# Shaping a helical minibinder against a mycobacterial glucosaminidase-like protein

The starting design is a 76-residue minibinder that lays two helices against its target, a mannosyl-glycoprotein endo-beta-N-acetylglucosamidase-like domain-containing protein from Mycobacteriaceae.

Target sequence: MGKLTPDSTPGEVFAAVLAEAKARGYTLEEGLACAATMLQESSGNPRAVSSNGLWVGPFQQDTSYPGRSDPNTAIAEFFNRLDEKRASAGASSDIWKNIFWLQQRPGISTAEEAFSGGRQDYLTEIQSQLPRATQMYRDLSVVQERVRA

Starting design: VLRRDRDDERLRELKRLLSQLQRQLWQLEDMLEEAESGEDAGDEGNPERIEYLEDQVEALEKEIEQVKEMIRRMRQ

Helix 1 makes most of the contacts, running from target Q40 and E41, past target W55 and Y122, to target R105 and R119. Helix 2 lies along the target loop that holds S51, N52 and L54. All structures and outcomes here are computational, with a prediction rather than an experiment deciding each comparison.

Each variant is built on the baseline, the best design up to that point, and compared with it. Mutations are always in the binder, and target residues are identified as such.

## Helix 2 and its neighbours on helix 1

The first variant is W26K+E63Y. In the starting design, W26 packs against target R119, and E63 hydrogen-bonds to target S51. Given these mutations, the binder is predicted to bind the target far worse. No reliable pose emerges. Lysine would put a positive charge beside an arginine, and tyrosine would replace a small hydrogen-bond acceptor with a bulky ring, but the two effects cannot be separated here.

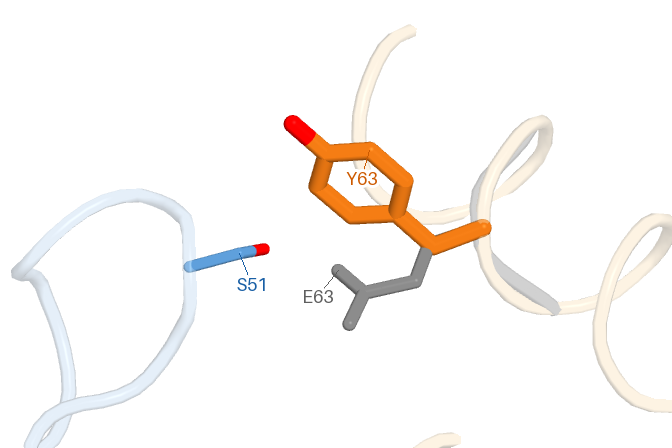
E63Y near target S51, overlaid on the earlier pose, with the old side chain gray, the new one orange and target residues blue, as in all close-ups. Here and below, any dashes link polar atoms that lie close in one sampled model; the text goes by what most predictions agree on, which may be fewer bonds.

L28K+E63T changes a leucine that rests on target W55, along with the same partner of target S51. In terms of predicted binding, the pair makes the binder far inferior to the baseline. Its placement on the target is uncertain. A charged side chain may cover the tryptophan ring poorly, and threonine may be too short to reach the serine.

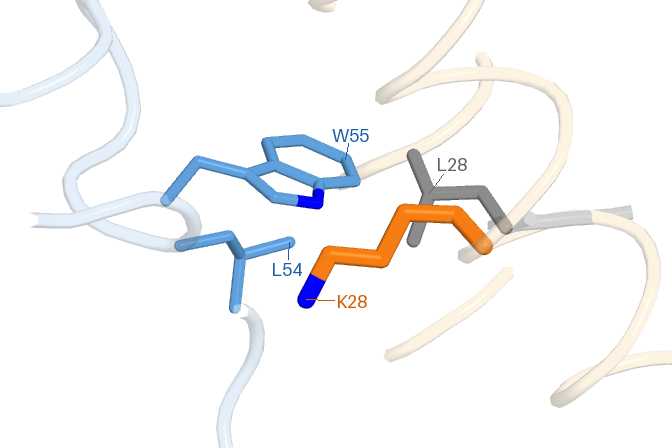
L28K with target L54 and W55, overlaid on the earlier pose.

W26Q+Q56F alters the tryptophan on target R119 and a glutamine that hydrogen-bonds to target N52 while touching target L54. The predicted result is a much poorer binder than the baseline. There is no trustworthy complex to inspect, though glutamine lacks the broad face of tryptophan and phenylalanine cannot supply the original hydrogen bond.

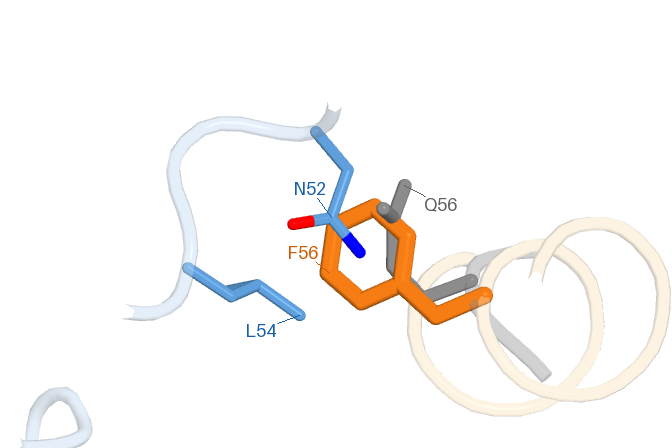
Q56F with target N52 and L54, overlaid on the earlier pose.

Y52K replaces a tyrosine that leans on target L54. With it, the binder is expected to bind about as well as before. K52 finds no lasting partner. Elsewhere, R16 gains a hydrogen bond to the backbone of target E41, while M31 leaves target D62 and Q56 loses its bond to target N52. The tyrosine's contact appears dispensable, and the baseline stays unchanged.

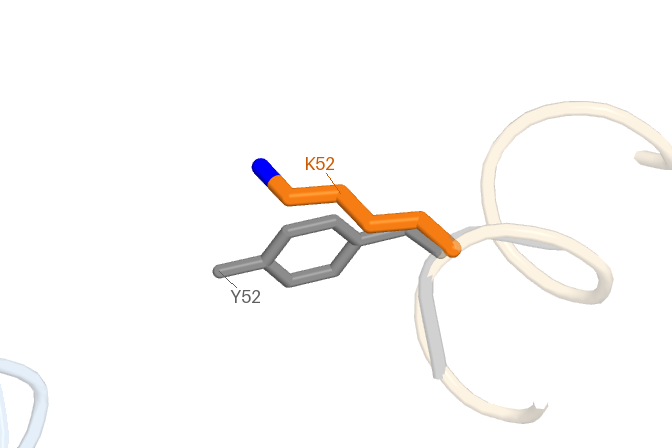
Y52K, with the old binder overlaid on the new pose and no target residue near enough to draw.

Q24A+Q56I removes one glutamine from the surface of target W55 and another from target N52 and L54. In computed binding, this leaves the design far below the baseline. The prediction settles on no clear arrangement. Lost packing at position 24, lost hydrogen bonding at position 56, or both could be responsible.

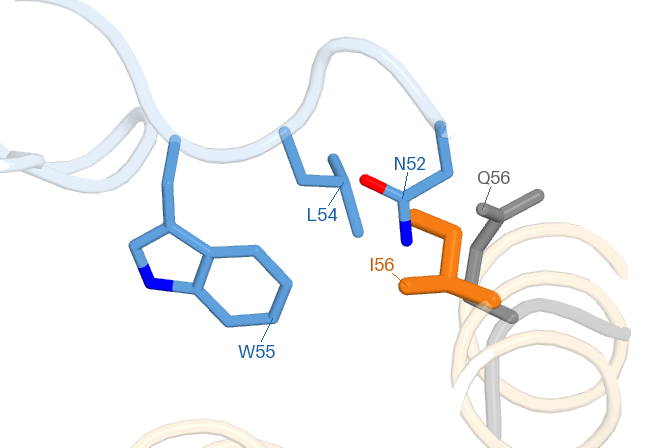
Q56I with target N52, L54 and W55, overlaid on the earlier pose.

## The middle of helix 1, facing target Q40 and E41

Q20V replaces a glutamine that hydrogen-bonds to the backbone of target E41. This is predicted to be a far better binder than the baseline. V20 packs against target E41, R16 gains a hydrogen bond to target S43, and S19 gains one to target Q40, although M31 loses touch with target D62. A compact nonpolar side chain may let the helix seat more snugly, with less cost for shedding water. Q20V is carried forward as the new baseline.

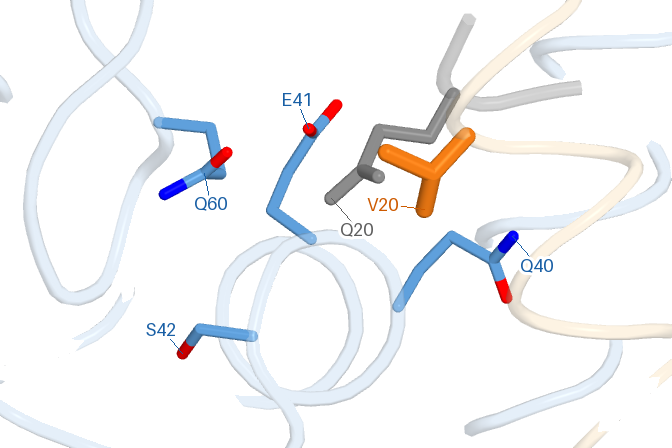
Q20V with target Q40, E41, S42 and Q60.

Now consider R16Y+W26G. R16 packs on target Q40 and hydrogen-bonds to its backbone and to target S43, while W26 now lies against both target R119 and Y122. Given this pair, the binder is expected to bind far worse. The modelled pose is unreliable. Tyrosine probably cannot reproduce arginine's spread of hydrogen bonds, and glycine both removes a packing surface and tends to loosen a helix.

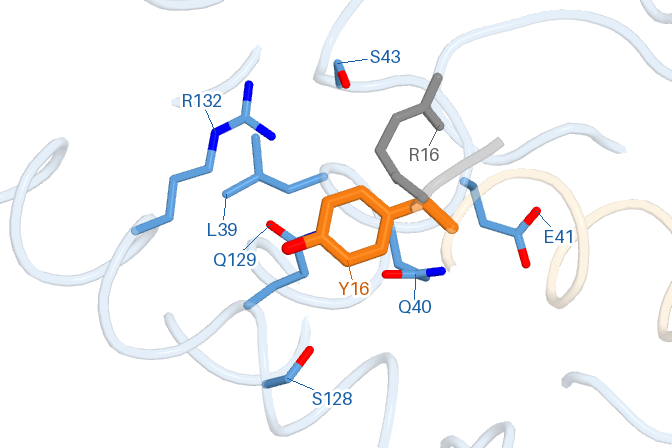
R16Y with target L39, Q40, E41, S43, S128, Q129 and R132.

Q24E changes a residue that packs on target W55 and, in this baseline, hydrogen-bonds to target Q60. Its predicted binding is far inferior to the baseline's, and no dependable pose is found. Glutamate has nearly the shape of glutamine, so the likely trouble is chemical: it loses the amide's donor group and brings a negative charge against an aromatic ring.

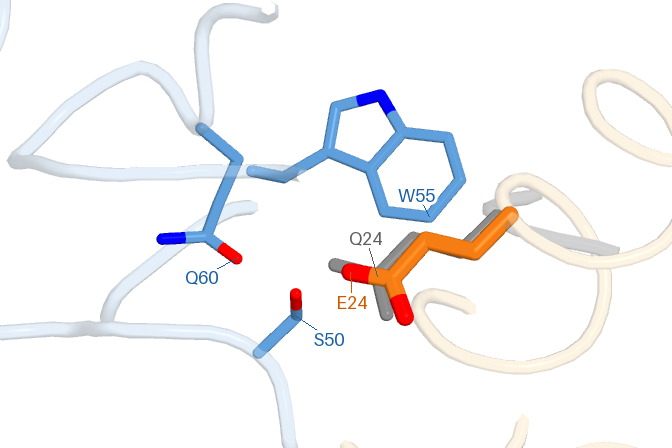
Q24E with target S50, W55 and Q60.

R16L+R23M replaces two arginines. R16 holds target Q40 and S43. R23 forms a salt bridge with target E41, packs on it and on target Y122, and hydrogen-bonds to the backbone of target Q60. The variant is modelled as a much poorer binder than the baseline, and it cannot be placed with confidence. Both replacements keep some hydrocarbon bulk, but neither offers the charged tip that makes those polar contacts.

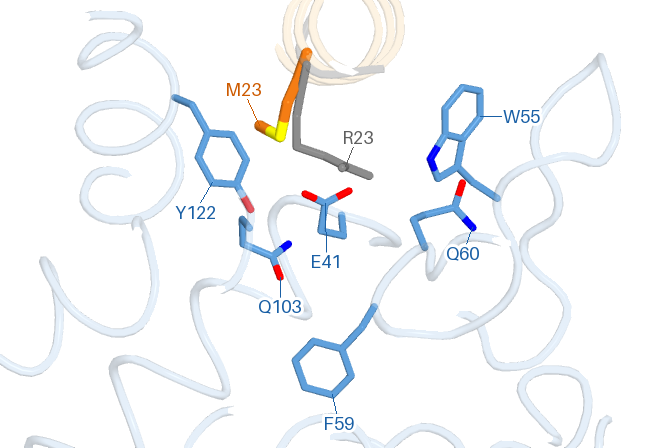
R23M with target E41, W55, F59, Q60, Q103 and Y122, overlaid on the earlier pose.

R23I+L28F changes the arginine paired with target E41 and the leucine on target W55. With these mutations, binding is expected to be far weaker. The complex is too uncertain to read. Isoleucine cannot form the salt bridge, and phenylalanine may crowd the tryptophan, but neither is tested alone.

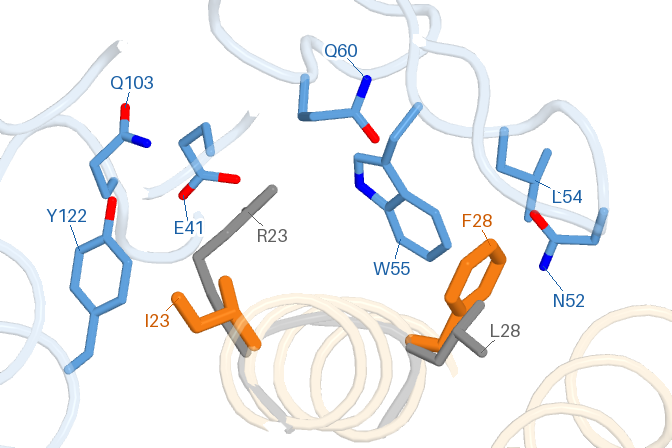
R23I and L28F with target E41, N52, L54, W55, Q60, Q103 and Y122, overlaid on the earlier pose.

V20N+R23F alters two residues that sit on target E41, one through packing and the other also through its salt bridge. In terms of predicted binding, this makes the binder inferior to the baseline.

N20 hydrogen-bonds to the backbones of target Q40 and E41, and also to target Q40 and Y122. F23 packs on target Q103, R119 and Y122. E13 gains a salt bridge with target R132, and D30 switches its salt bridge from target R119 to R105. Meanwhile, S19 and Q24 lose their hydrogen bonds to target Q40 and Q60, respectively. The new contacts apparently do not repay what is given up, including the valine's packing and the charge pairing with target E41.

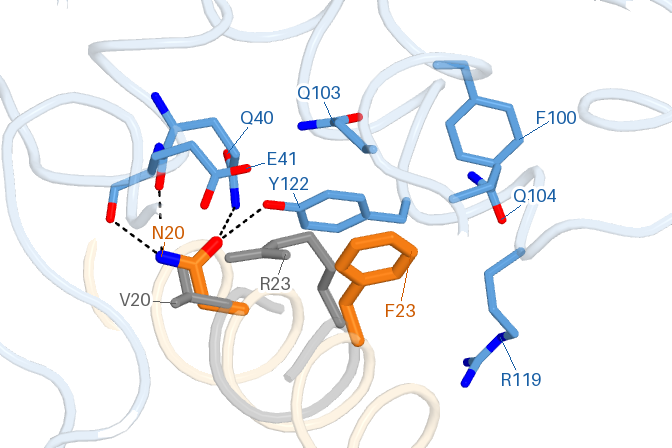
R23F and V20N with target Q40, E41, F100, Q103, Q104, R119 and Y122.

R16L+Q24V changes the arginine on target Q40 and S43 and the glutamine on target W55 and Q60. Here the prediction is a far poorer binder than the baseline, with no well-defined pose. Both sites lose their side-chain hydrogen bonding. The predicted benefit of valine at position 20 evidently does not make nonpolar replacement a general rule.

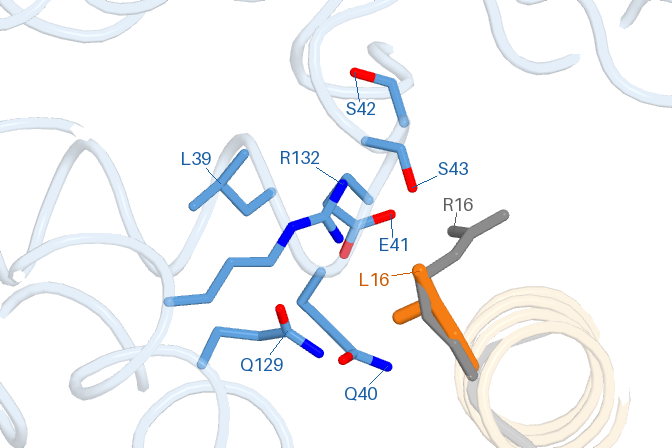
R16L with target L39, Q40, E41, S42, S43, Q129 and R132, overlaid on the earlier pose.

## The flanks, at target R119 and N52

W26K, on its own, replaces the ring lying against target R119 and Y122. Given this mutation, the binder is predicted to bind far worse. No credible pose remains, and this time a single mutation accounts for it. Tryptophan offers a flat, electron-rich surface that suits an arginine neighbour. Losing that surface is a plausible common factor in the lysine, glutamine and glycine variants, and lysine may add charge repulsion.

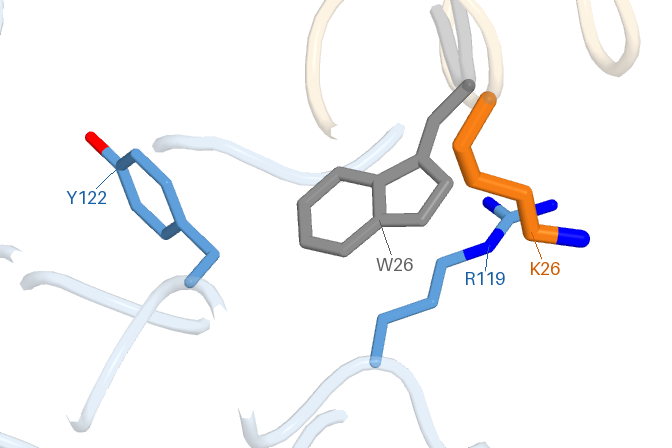
W26K with target R119 and Y122, overlaid on the earlier pose.

Q56Y replaces the glutamine that hydrogen-bonds to target N52. In predicted binding, the variant is inferior to the baseline. Y56 packs on target N52 and L54, and D30 gains a salt bridge with target R105. The original hydrogen bond is gone, which suggests that a ring fits this loop less well than a flexible amide does.

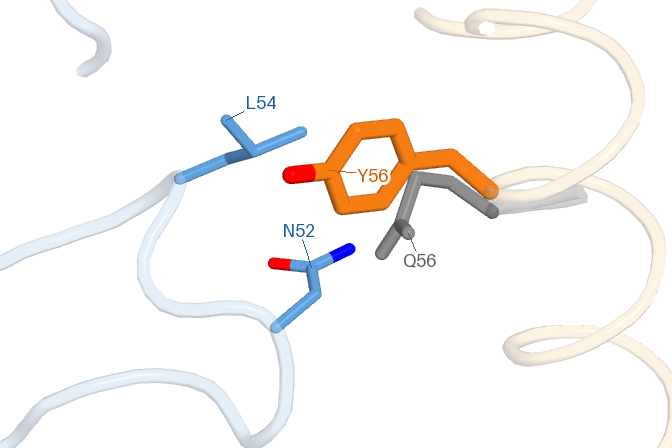
Q56Y with target N52 and L54.

Q24G+D30P changes the glutamine on target W55 and Q60, plus an aspartate that touches target R105 and forms a salt bridge with target R119. It is expected to be a much poorer binder than the baseline. The prediction gives no firm placement. Beyond the lost contacts, glycine and proline both disfavor a helix, so the main binding helix may itself be disturbed.

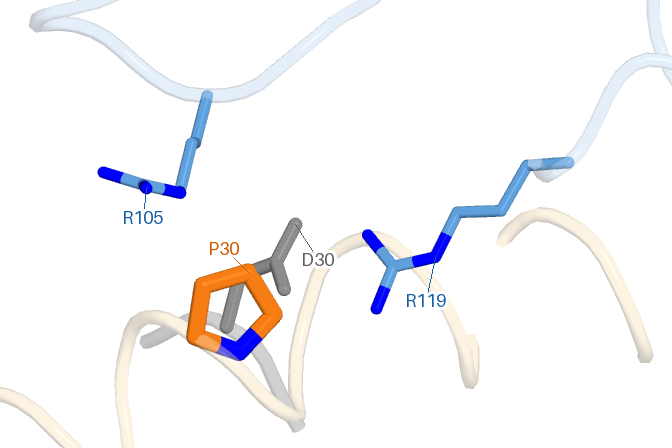
D30P with target R105 and R119, overlaid on the earlier pose.

Q56D+E63A alters the helix 2 residues that hydrogen-bond to target N52 and S51, respectively. With both mutations, the binder is predicted to bind far worse. D56 still hydrogen-bonds to target N52 and packs against it, while A63 makes no persistent contact. The lost bond to the serine may matter, as may the shorter, charged side chain at position 56. The contacts alone do not explain so large a drop.

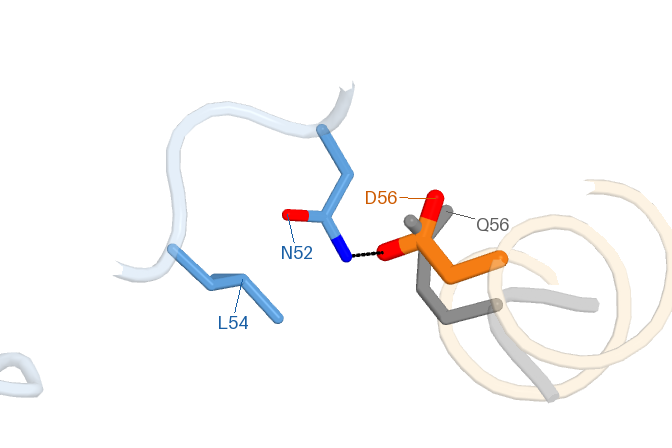
Q56D with target N52 and L54.

S19D+Q56F changes a serine that hydrogen-bonds to target Q40 and touches target E125, together with the partner of target N52. This leaves computed binding far inferior to the baseline's. No convincing pose results. Aspartate could be repelled by target E125, but phenylalanine also removes a hydrogen bond, so the cause remains open.

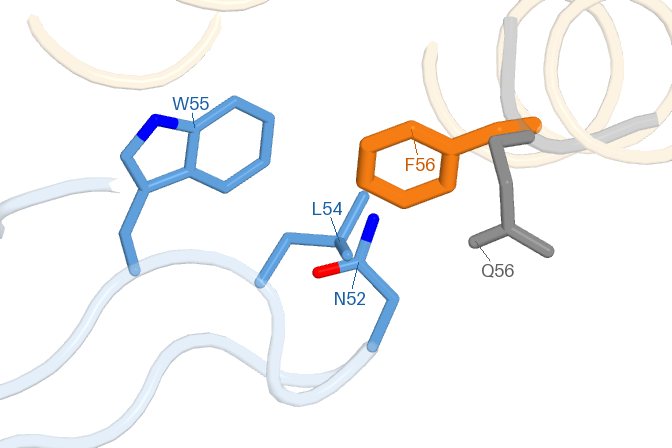
Q56F with target N52, L54 and W55, overlaid on the earlier pose.

## Helix 1 along target W55, R105 and Y122

E9I+Q27L combines a position with no regular target contact and a glutamine that hydrogen-bonds to target W55 and D62. The variant is expected to be a better binder than the baseline.

I9 still has no steady partner, whereas L27 packs on target W55, Q104 and R105. S19 gains a hydrogen bond to target E125, and Q22 gains one to target R119. R23 moves its backbone hydrogen bond from target Q60 to Q103, and D30 loses its salt bridge with target R119. Leucine plausibly suits the tryptophan ring and the hydrocarbon stems around it, although its contribution is not isolated from that of E9I. Both mutations join the baseline.

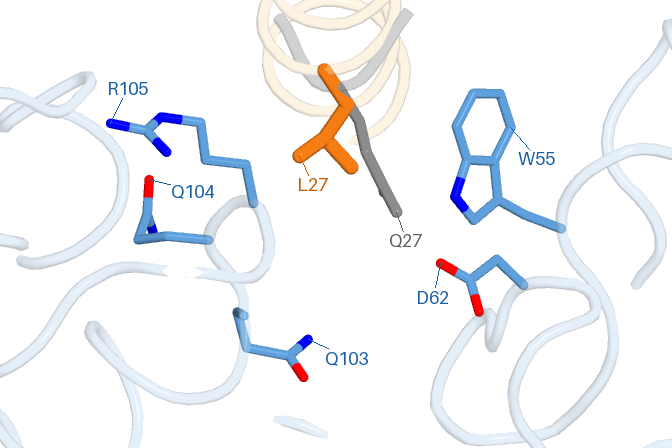
Q27L with target W55, D62, Q103, Q104 and R105.

R23K+D30S changes two charged residues. R23 now packs on target E41, Q103 and Y122, with a salt bridge to the glutamate and a hydrogen bond to the backbone of the glutamine. D30 packs on target R105 and forms a salt bridge with it. Given this pair, the binder is predicted to bind better.

K23 keeps the salt bridge with target E41 and the packing on target Y122, while S30 only grazes target R105. S19 loses its bond to target Q40, and L27 leaves target Q104. Lysine preserves the charge that methionine, isoleucine and phenylalanine lack, which may explain why it is tolerated. The contacts do not explain the gain itself. Both mutations are kept.

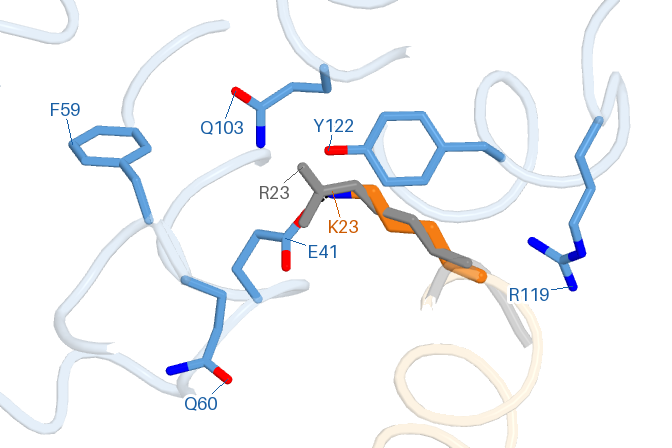
R23K with target E41, F59, Q60, Q103, R119 and Y122.

## What the target wants from a binder

The best design carries E9I+Q20V+R23K+Q27L+D30S. It has a confidently modelled interface and is predicted to bind far better than the starting design.

Final design: VLRRDRDDIRLRELKRLLSVLQKQLWLLESMLEEAESGEDAGDEGNPERIEYLEDQVEALEKEIEQVKEMIRRMRQ

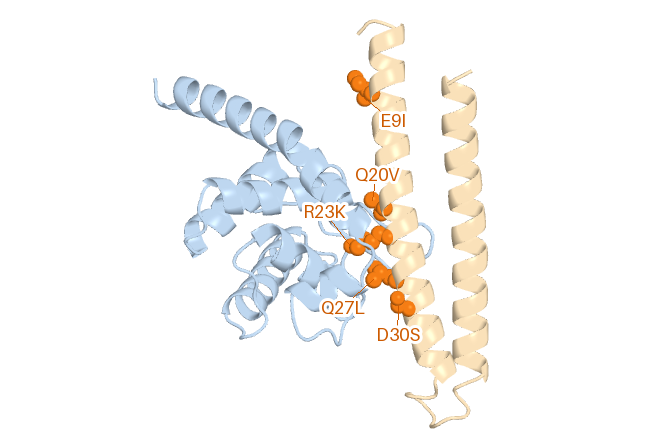
The whole final complex, with the target pale blue, the binder pale orange and side chains that differ from the start as orange spheres.

The predictions favor a continuous helix 1 with a precise mix of polar and nonpolar side chains. The clearest single-mutation evidence supports a compact valine at position 20 against target E41, a neutral glutamine at 24 against target W55 and Q60, and a tryptophan at 26 against target R119.

Paired mutations give less direct support for arginine at 16, bonding around target Q40 and S43, and for a positive charge at 23 to meet target E41. They also favor serine at 19 beside target E125, and leucines at 27 and 28 on target W55. On helix 2, the predictions prefer glutamine at 56 for target N52 and, less certainly, glutamate at 63 for target S51. Position 52 tolerates lysine, and position 30 does not appear to need a salt bridge.

The changes to avoid, on these predictions, are acids at 24 and probably 19, loss of the ring at 26, nonpolar replacements at 16 and 23, bulky rings at 56, and glycine or proline within the binding helix. Extra hydrogen bonds are no guarantee of stronger predicted binding, since each side chain has to suit the particular patch of target it faces.